Biochemist: The target is a protein classed with histone acetyltransferase HPA2 and related acetyltransferases: MEFRVAEYADFQSVAQLHAESWQTAYKGIMRQSYLDETVLEDKQLIWQTRLLNPPFSQHVLVAEEDGKLLGFICLFGNHNVDYGTIIDNLHVTPEAQRRGIAKQLIIQAVKWAEKFYPDNGVFLEVLADNANAIKFYEALGGNRELKQRMESPCGKYLDEYLYTWKRPAELSEGCNVLA

The starting design is a 74-residue minibinder: RKSLAELFREAFESIDDPELFAERTEKLAKAVKEKKPSEKAQEFADKLLSLVDMGEEGRKKLFDVLKDYFRSFH

Predicted structure:
């Protein structure tokens, strides 16, 4: 198992994993036509854009084993004046999910956040209908701060919760306790 | 038929050629409007079209417009 910073050449595999994760997690939540017909193309555009000319504040880590992508995490430092660094995406393959790879990606990403954004909290946004993600982040000690309604890429308006940790270390401590 | 990612790459590769950039950016914006139903996607397409009218400053803003659009997705 290897953790490394994503490179431009990774954009297609990251996009594929991201799209497949949405097709599974958001079935019944987002429009099926978007998930079936559009989501991969959207993620290819996103990841090509993000990995072609990344700013300093962007941090993308991949988990890889024998040349196979097992998961990735994306952060943007100092993304919100109140809540700090965002974890914008965290996705792992189904075969990797029971191996604790998501928590390991978080632990590695928190090291980056502590180094470059030590005065920031960490936050993320979770669709209100994504019960599995909610359970996961609450088990990691995330505090639900607010609920907001957003237009999703499929055109439906969906509710989301904002989850916060006041310091990056609180999130990594949650990962170690839950182990 | 070209993906949105291919259309973006073509627009980006033409960033130093004003006429080609305008043509390729308009093609990308049209594809976004046809393929994506959301109000945010329609606004994004309109922002892409506005870059054509801004000349060199518009070409410099292509990445910013894309990054702003994708910040609203999780």
């Amino acid at each position: 198992m290897e953790f490394r910073v994503a490179e431009y050449a990774d954009f297609q595999s990251v996009a594929q994993l991201h799209a497949e994760s949405w097709q599974t997690a958001y079935k019944g939540i987002m429009r099926q036509s978007y998930l079936d017909e559009t989501v991969l193309e959207d993620k290819q555009l996103i990841w090509q854009t993000r990995l072609l000319n990344p700013p300093f504040s962007q941090h993308v880590l991949v988990a890889e084993e024998d040349g196979k992508l097992l998961g990735f995490i994306c952060l943007f430092g100092n993304h919100n004046v109140d809540y700090g660094t965002i974890i914008d995406n965290l996705h792992v393959t189904p075969e990797a999910q029971r191996r604790g790879i998501a928590k390991q990606l978080i632990i590695q990403a928190v090291k980056w956040a502590e180094k470059f954004y030590p005065d920031n909290g960490v936050f993320l946004e979770v669709l209100a209908d994504n019960a599995n993600a909610i359970k996961f982040y609450e088990a990691l000690g995330g505090n639900r701060e607010l609920k907001q309604r957003m237009e999703s890429p499929c055109g439906k308006y969906l509710d989301e919760y904002l989850y916060t940790w006041k310091r990056p270390a609180e999130l990594s401590e949650g990962c170690n306790v839950l182990a | 038929r070209k993906s949105l990612a291919e259309l973006f790459r073509e627009a980006f590769e033409s960033i130093d050629d004003p006429e080609l950039f305008a043509e390729r950016t308009e093609k990308l914006a049209k594809a976004v409007k046809e393929k994506k139903p959301s109000e945010k996607a329609q606004e994004f397409a309109d922002k892409l079209l506005s870059l054509v009218d801004m000349g060199e400053e518009g070409r410099k803003k292509l990445f910013d417009v894309l990054k702003d659009y994708f910040r609203s997705f999780h």

Where do they meet?

Structural biologist: Binder helices 1 and 4 lie against a helical stretch of the target bearing Leu45, Ile46, Thr49 and Leu52, with acidic Glu41 and Asp42 at one end. The start of binder helix 3 meets target Glu151. Every structure and change in binding described here is predicted, not measured.

Biochemist: Call the best design so far the parent. Binder Arg9, in helix 1, hydrogen-bonds to target Tyr8. Is the R9G candidate predicted to be a weaker or stronger partner?

Structural biologist: Apparently neither, so the parent stays. Its pose is uncertain, but glycine has no side chain to make that bond, which suggests the bond contributes little.

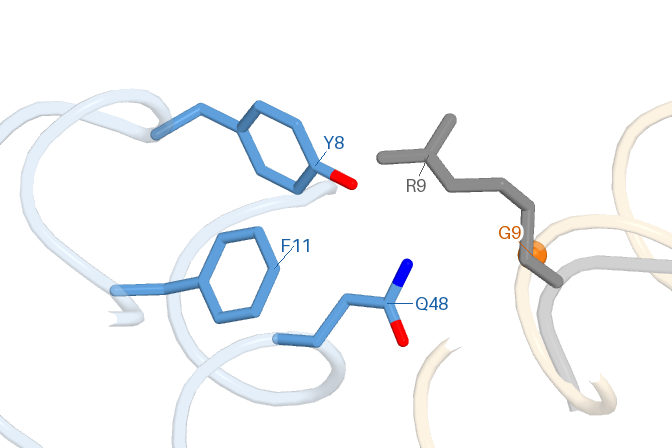
R9G near target Tyr8, Phe11 and Gln48, with the old side chain gray, the new residue orange and target residues blue. The close-ups each come from a single predicted structure, whose polar contacts are dashed; only those that persist from model to model count as bonds in the text.

Biochemist: R9Q puts a neutral amide there instead. Is it a stronger predicted binder than the parent?

Structural biologist: No, equivalent, again without a reliable pose. Position 9 seems not to need its charge, though Arg9 remains.

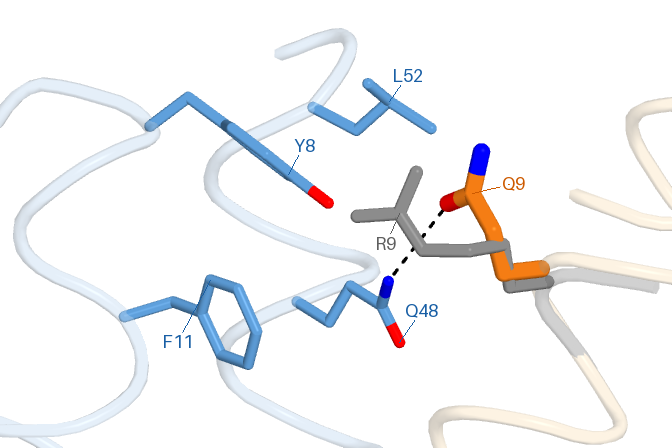
R9Q beside target Tyr8, Phe11, Gln48 and Leu52.

Biochemist: Binder Lys67, in helix 4, hydrogen-bonds to the backbone of target Asn53. Which way does K67R shift affinity?

Structural biologist: Upward; predicted affinity rises, and this becomes the parent. Arg67 keeps the bond and also rests against target Pro55. Its longer reach and flat guanidinium group probably let it do both.

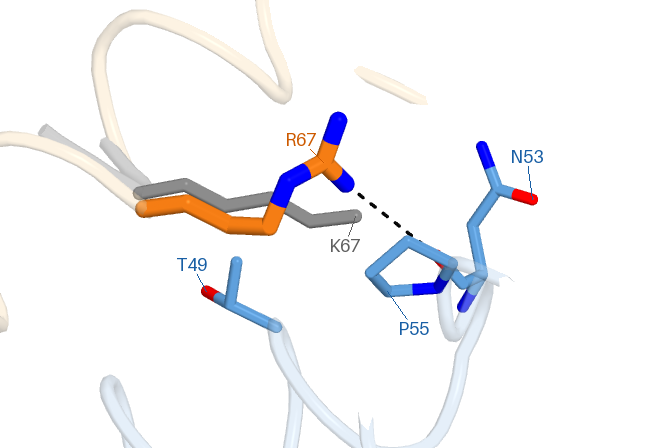
K67R with target Thr49, Asn53 and Pro55.

Biochemist: Binder Glu39, in helix 3, hydrogen-bonds to target Tyr157 and, through its backbone, to Glu151, whose negative charge lies close to its own. Is E39K positive, negative or null for predicted affinity?

Structural biologist: Null, most likely, and it is not kept. Lys39 retains the backbone bond and removes the like-charge pairing, but the Tyr157 bond goes, as do contacts from binder Ser3 and Leu4 to target Glu41. Gains and losses may cancel.

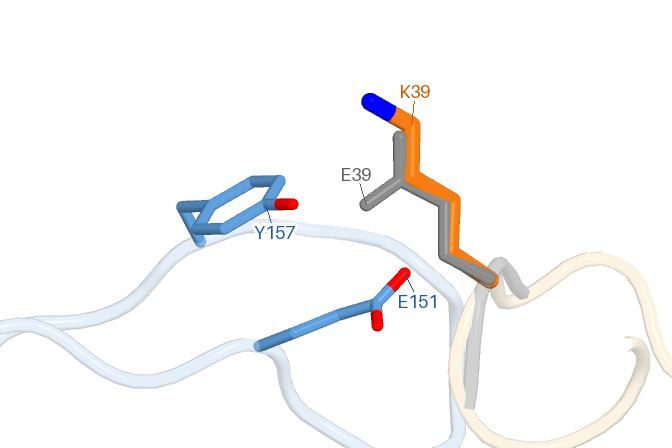
E39K with target Glu151 and Tyr157.

Biochemist: Binder Phe63, in helix 4, lies against target Thr49, Leu52 and Asn53. How does F63Q look?

Structural biologist: Unremarkable, with computed binding unchanged, so Phe63 stays. Gln63 still touches Leu52 and hydrogen-bonds to the backbones of Thr49 and Leu52, plausibly making up for the lost ring.

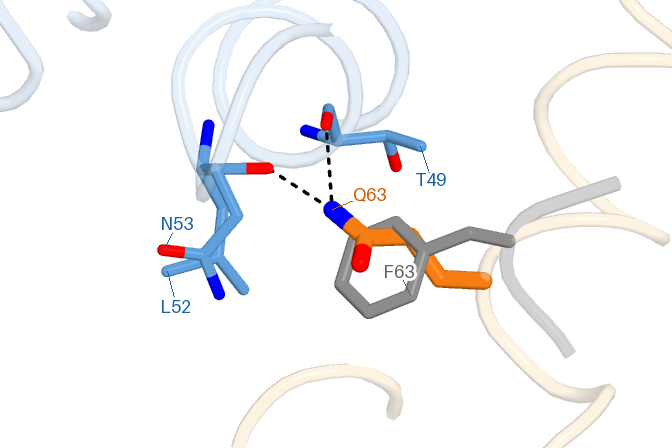
F63Q against target Thr49, Leu52 and Asn53.

Biochemist: Binder Phe70, also in helix 4, covers target Leu45, Ile46 and Thr49. Does F70L make a weaker or stronger partner?

Structural biologist: Weaker, the prediction suggests. Leu70 touches the same three residues, but contacts elsewhere change, and binder Leu4, Arg67 and Arg71 lose their packing against target Leu45, Pro55 and His79, respectively. Leucine may seat the helices less well.

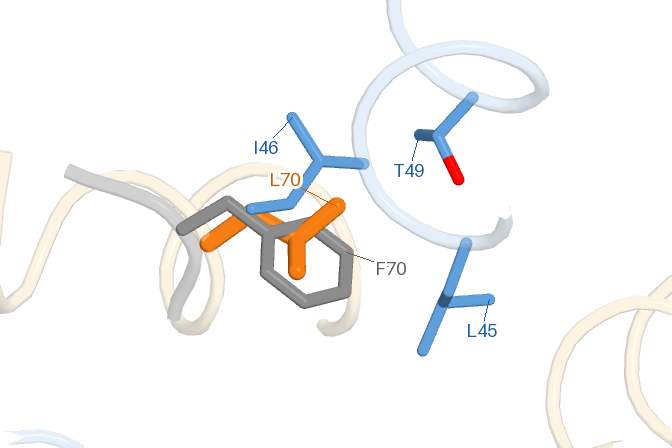
F70L against target Leu45, Ile46 and Thr49.

Biochemist: Binder Phe8, in helix 1, touches target Leu45 and Thr49. Does combining F8T, E39H and F70H give a stronger binder than the parent?

Structural biologist: No, it is predicted to be far weaker, with no dependable pose. Replacing both phenylalanines over Leu45 could be responsible, but the three mutations cannot be separated.

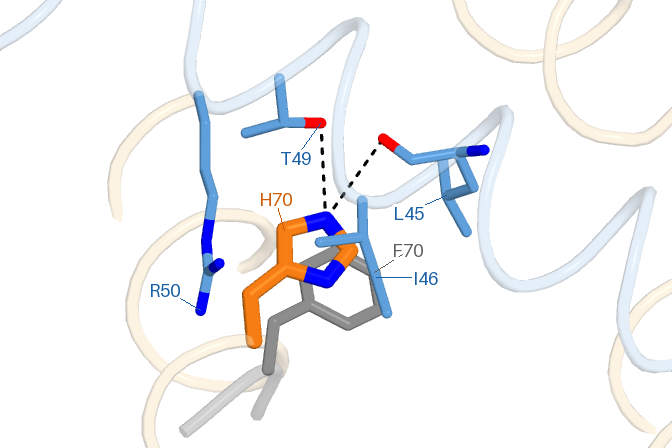
F70H near target Leu45, Ile46, Thr49 and Arg50.

Biochemist: Back to binder Phe63, on target Leu52 and its neighbors. In which direction does F63K move affinity?

Structural biologist: Downward; modelled affinity drops. The contacts are uncertain, but since glutamine is tolerated, the trouble may be lysine's charge or its inability to reproduce the amide's bonds.

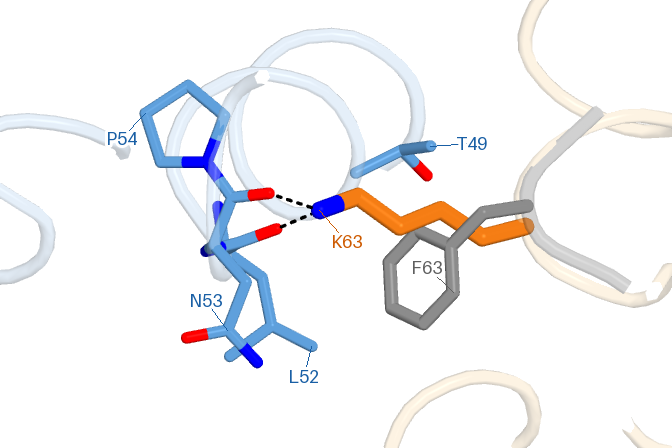
F63K near target Thr49, Leu52, Asn53 and Pro54.

Biochemist: Binder Arg71, in helix 4, leans on target His79. How do you rate R71I together with E39P and F63Q?

Structural biologist: Negative for predicted affinity, most likely. Pro39 loses both hydrogen bonds and only grazes target Glu151. Gln63 bonds to the target backbone as before, and Ile71 touches target Phe76 and His79. F63Q alone is neutral, so suspicion falls on the other two or the combination.

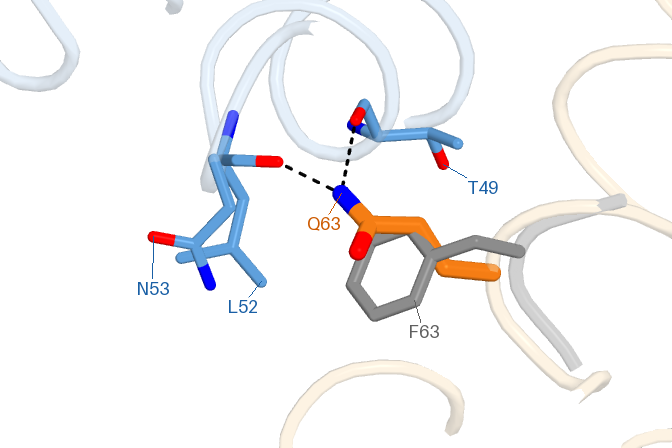
F63Q with target Thr49, Leu52 and Asn53.

Biochemist: Binder Lys35, in helix 2, forms a salt bridge with target Glu41. How does K35R look alongside F8R and F70S, which replace the rings over Leu45?

Structural biologist: Very poor; predicted binding deteriorates sharply. No trustworthy pose emerges, so I can only infer that a charge beside hydrophobic Leu45, or the lost packing, is costly.

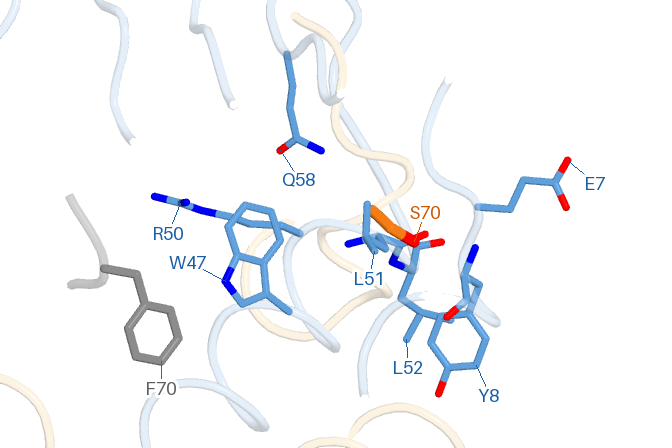
F70S, overlaid on the parent's pose, with target residues including Trp47, Arg50, Leu51 and Leu52.

Biochemist: Binder Leu4, in helix 1, contacts target Glu41 and Leu45. In the binder's loops, Ser38 touches target Glu151, and Phe73 touches Ser152 and Pro153. Do L4H, S38L and F73Y make a weaker or stronger partner?

Structural biologist: Far weaker, by prediction, and it cannot be placed reliably. Polar histidine may suit Leu45 poorly, though any of the three could contribute. The parent still carries only K67R.

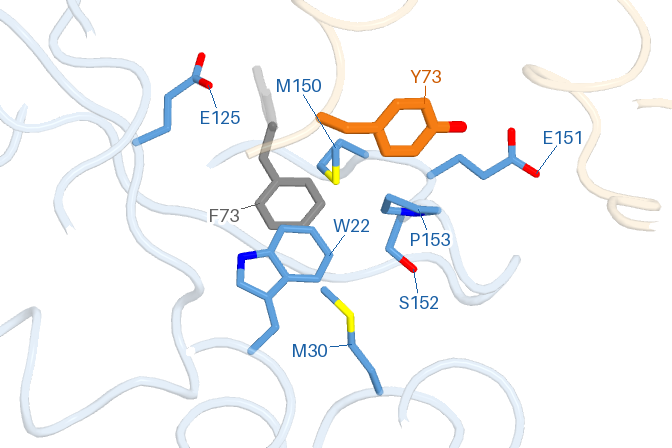
F73Y, overlaid on the parent's pose, with target residues including Trp22, Glu151, Ser152 and Pro153.

Biochemist: Take F8Q, K35R and F70S, again changing both rings and the bridge to target Glu41. Is that a stronger binder than the parent?

Structural biologist: Yes, far stronger in the prediction, and all three are carried forward. The pose shifts. Gln8 lies against target Leu45 and hydrogen-bonds to its backbone, to Gln48 and to Thr49. Arg35 keeps the salt bridge. Ser70 touches target Ile46 and Thr49, and its backbone bonds to Arg50. Binder Ala5 and Phe12 gain contacts with Gln48, while Phe63 loses some packing.

This differs from the F8R, K35R, F70S candidate only at position 8, so glutamine is much preferred to arginine here, probably because its compact, neutral amide both donates and accepts hydrogen bonds. What each mutation would do alone remains unknown.

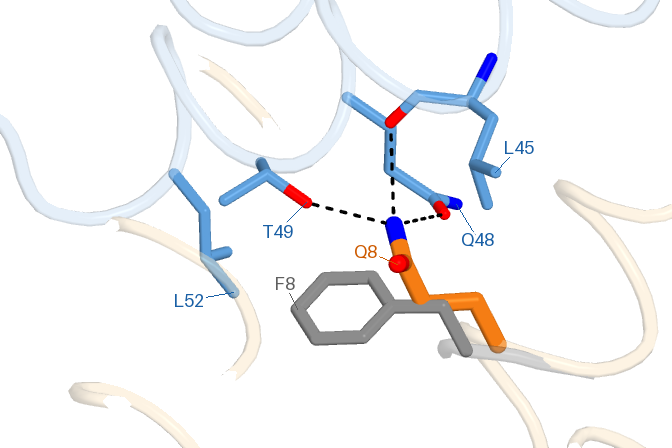
F8Q with target Leu45, Gln48, Thr49 and Leu52.

Biochemist: Binder Lys36, in a loop, forms a salt bridge with target Asp42. Which way does K36L shift affinity?

Structural biologist: Upward; affinity is expected to rise, making this the parent. Leu36 rests against Asp42, binder Tyr69 gains a hydrogen bond to Asp42 and contact with Ile46, and binder Pro37 meets target Tyr34. Salt bridges compete with water, so closer packing and a new partner for Asp42 may be worth more.

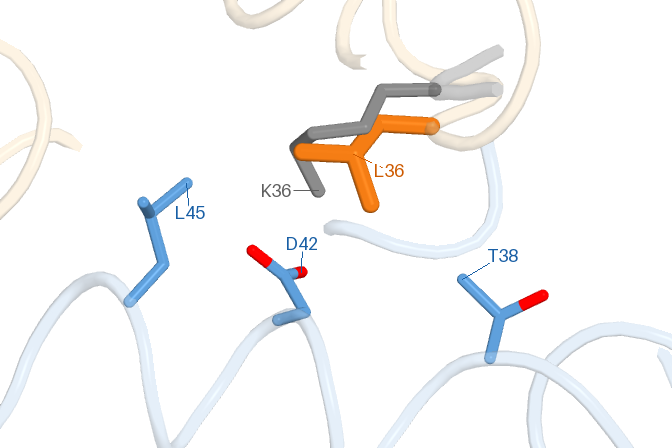
K36L beside target Thr38, Asp42 and Leu45.

Biochemist: Binder Glu39 still bonds to target Glu151 and Tyr157. Is E39P alone positive, negative or null?

Structural biologist: Most likely null for computed affinity, so the parent stands. Pro39 touches Glu151 but makes neither bond; relief of charge repulsion may compensate. That points toward R71I, or a combined effect, in the earlier candidate containing E39P, although the parent differs.

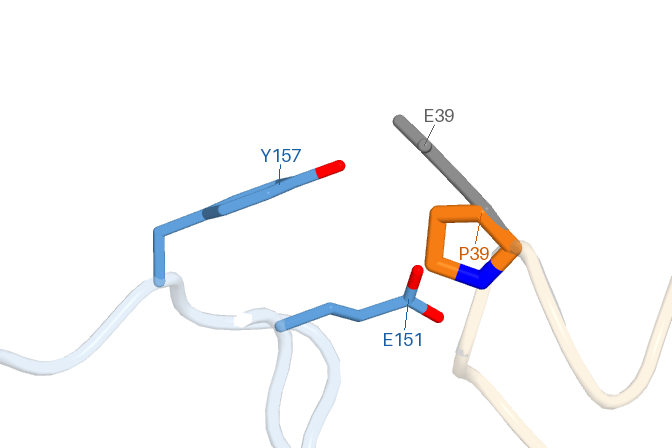
E39P with target Glu151 and Tyr157.

Biochemist: Binder Ser38 now touches target Glu151 and Pro153. In helix 4, Leu66 just brushes target Thr49, while Tyr69 bonds to Asp42 and covers Leu45 and Ile46. How do S38N, L66S and Y69R look together?

Structural biologist: Very poor; modelled binding falls steeply, with no credible pose. Losing the tyrosine's contacts is one plausible cause, and serine may destabilize helix 4, but neither is isolated.

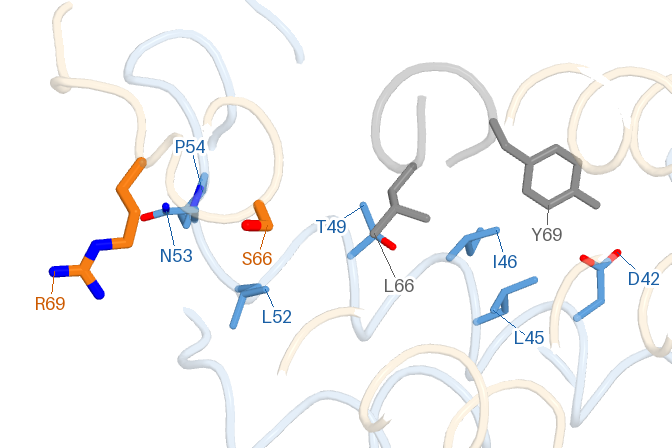
Y69R and L66S, overlaid on the parent's pose, with target residues including Asp42, Leu45, Ile46 and Thr49.

Biochemist: Which design comes out best overall?

Structural biologist: The one carrying F8Q, K35R, K36L, K67R and F70S, which has a confidently modelled interface and is predicted to bind far better than the start: RKSLAELQREAFESIDDPELFAERTEKLAKAVKERLPSEKAQEFADKLLSLVDMGEEGRKKLFDVLRDYSRSFH

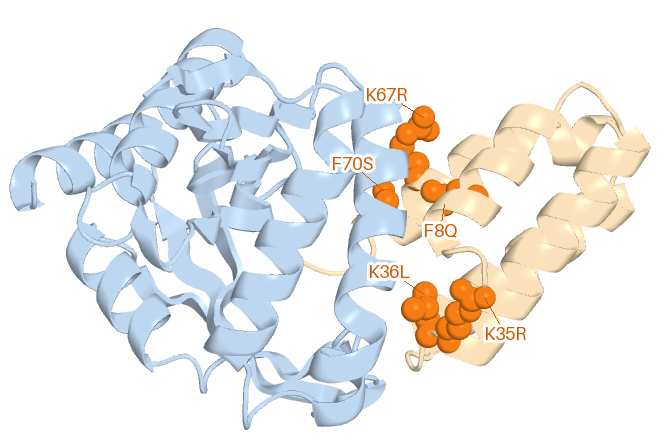
The final complex, with the target pale blue, the binder pale orange and side chains that differ from the start as orange spheres.

Biochemist: What does this target want from a binder?

Structural biologist: The predictions favor a mixture of packing and neutral hydrogen bonding along the target helix. Binder Leu4, Phe12 and Tyr69 cover its hydrophobic residues, while Gln8 supplies an amide, in company with small Ser70. They favor leucine over lysine at binder position 36 and arginine over lysine at 67. Arg35 pairs with target Glu41, and binder residues 38 to 40 and Phe73 hold the region around target Glu151.

Binder positions 9 and 39 appear tolerant, and 63 accepts phenylalanine or glutamine. The predictions argue against arginine at 8, lysine at 63 and leucine alone at 70. Changes at 4, 38, 66, 69, 71 and 73 deserve caution, though that evidence comes only from combined mutations.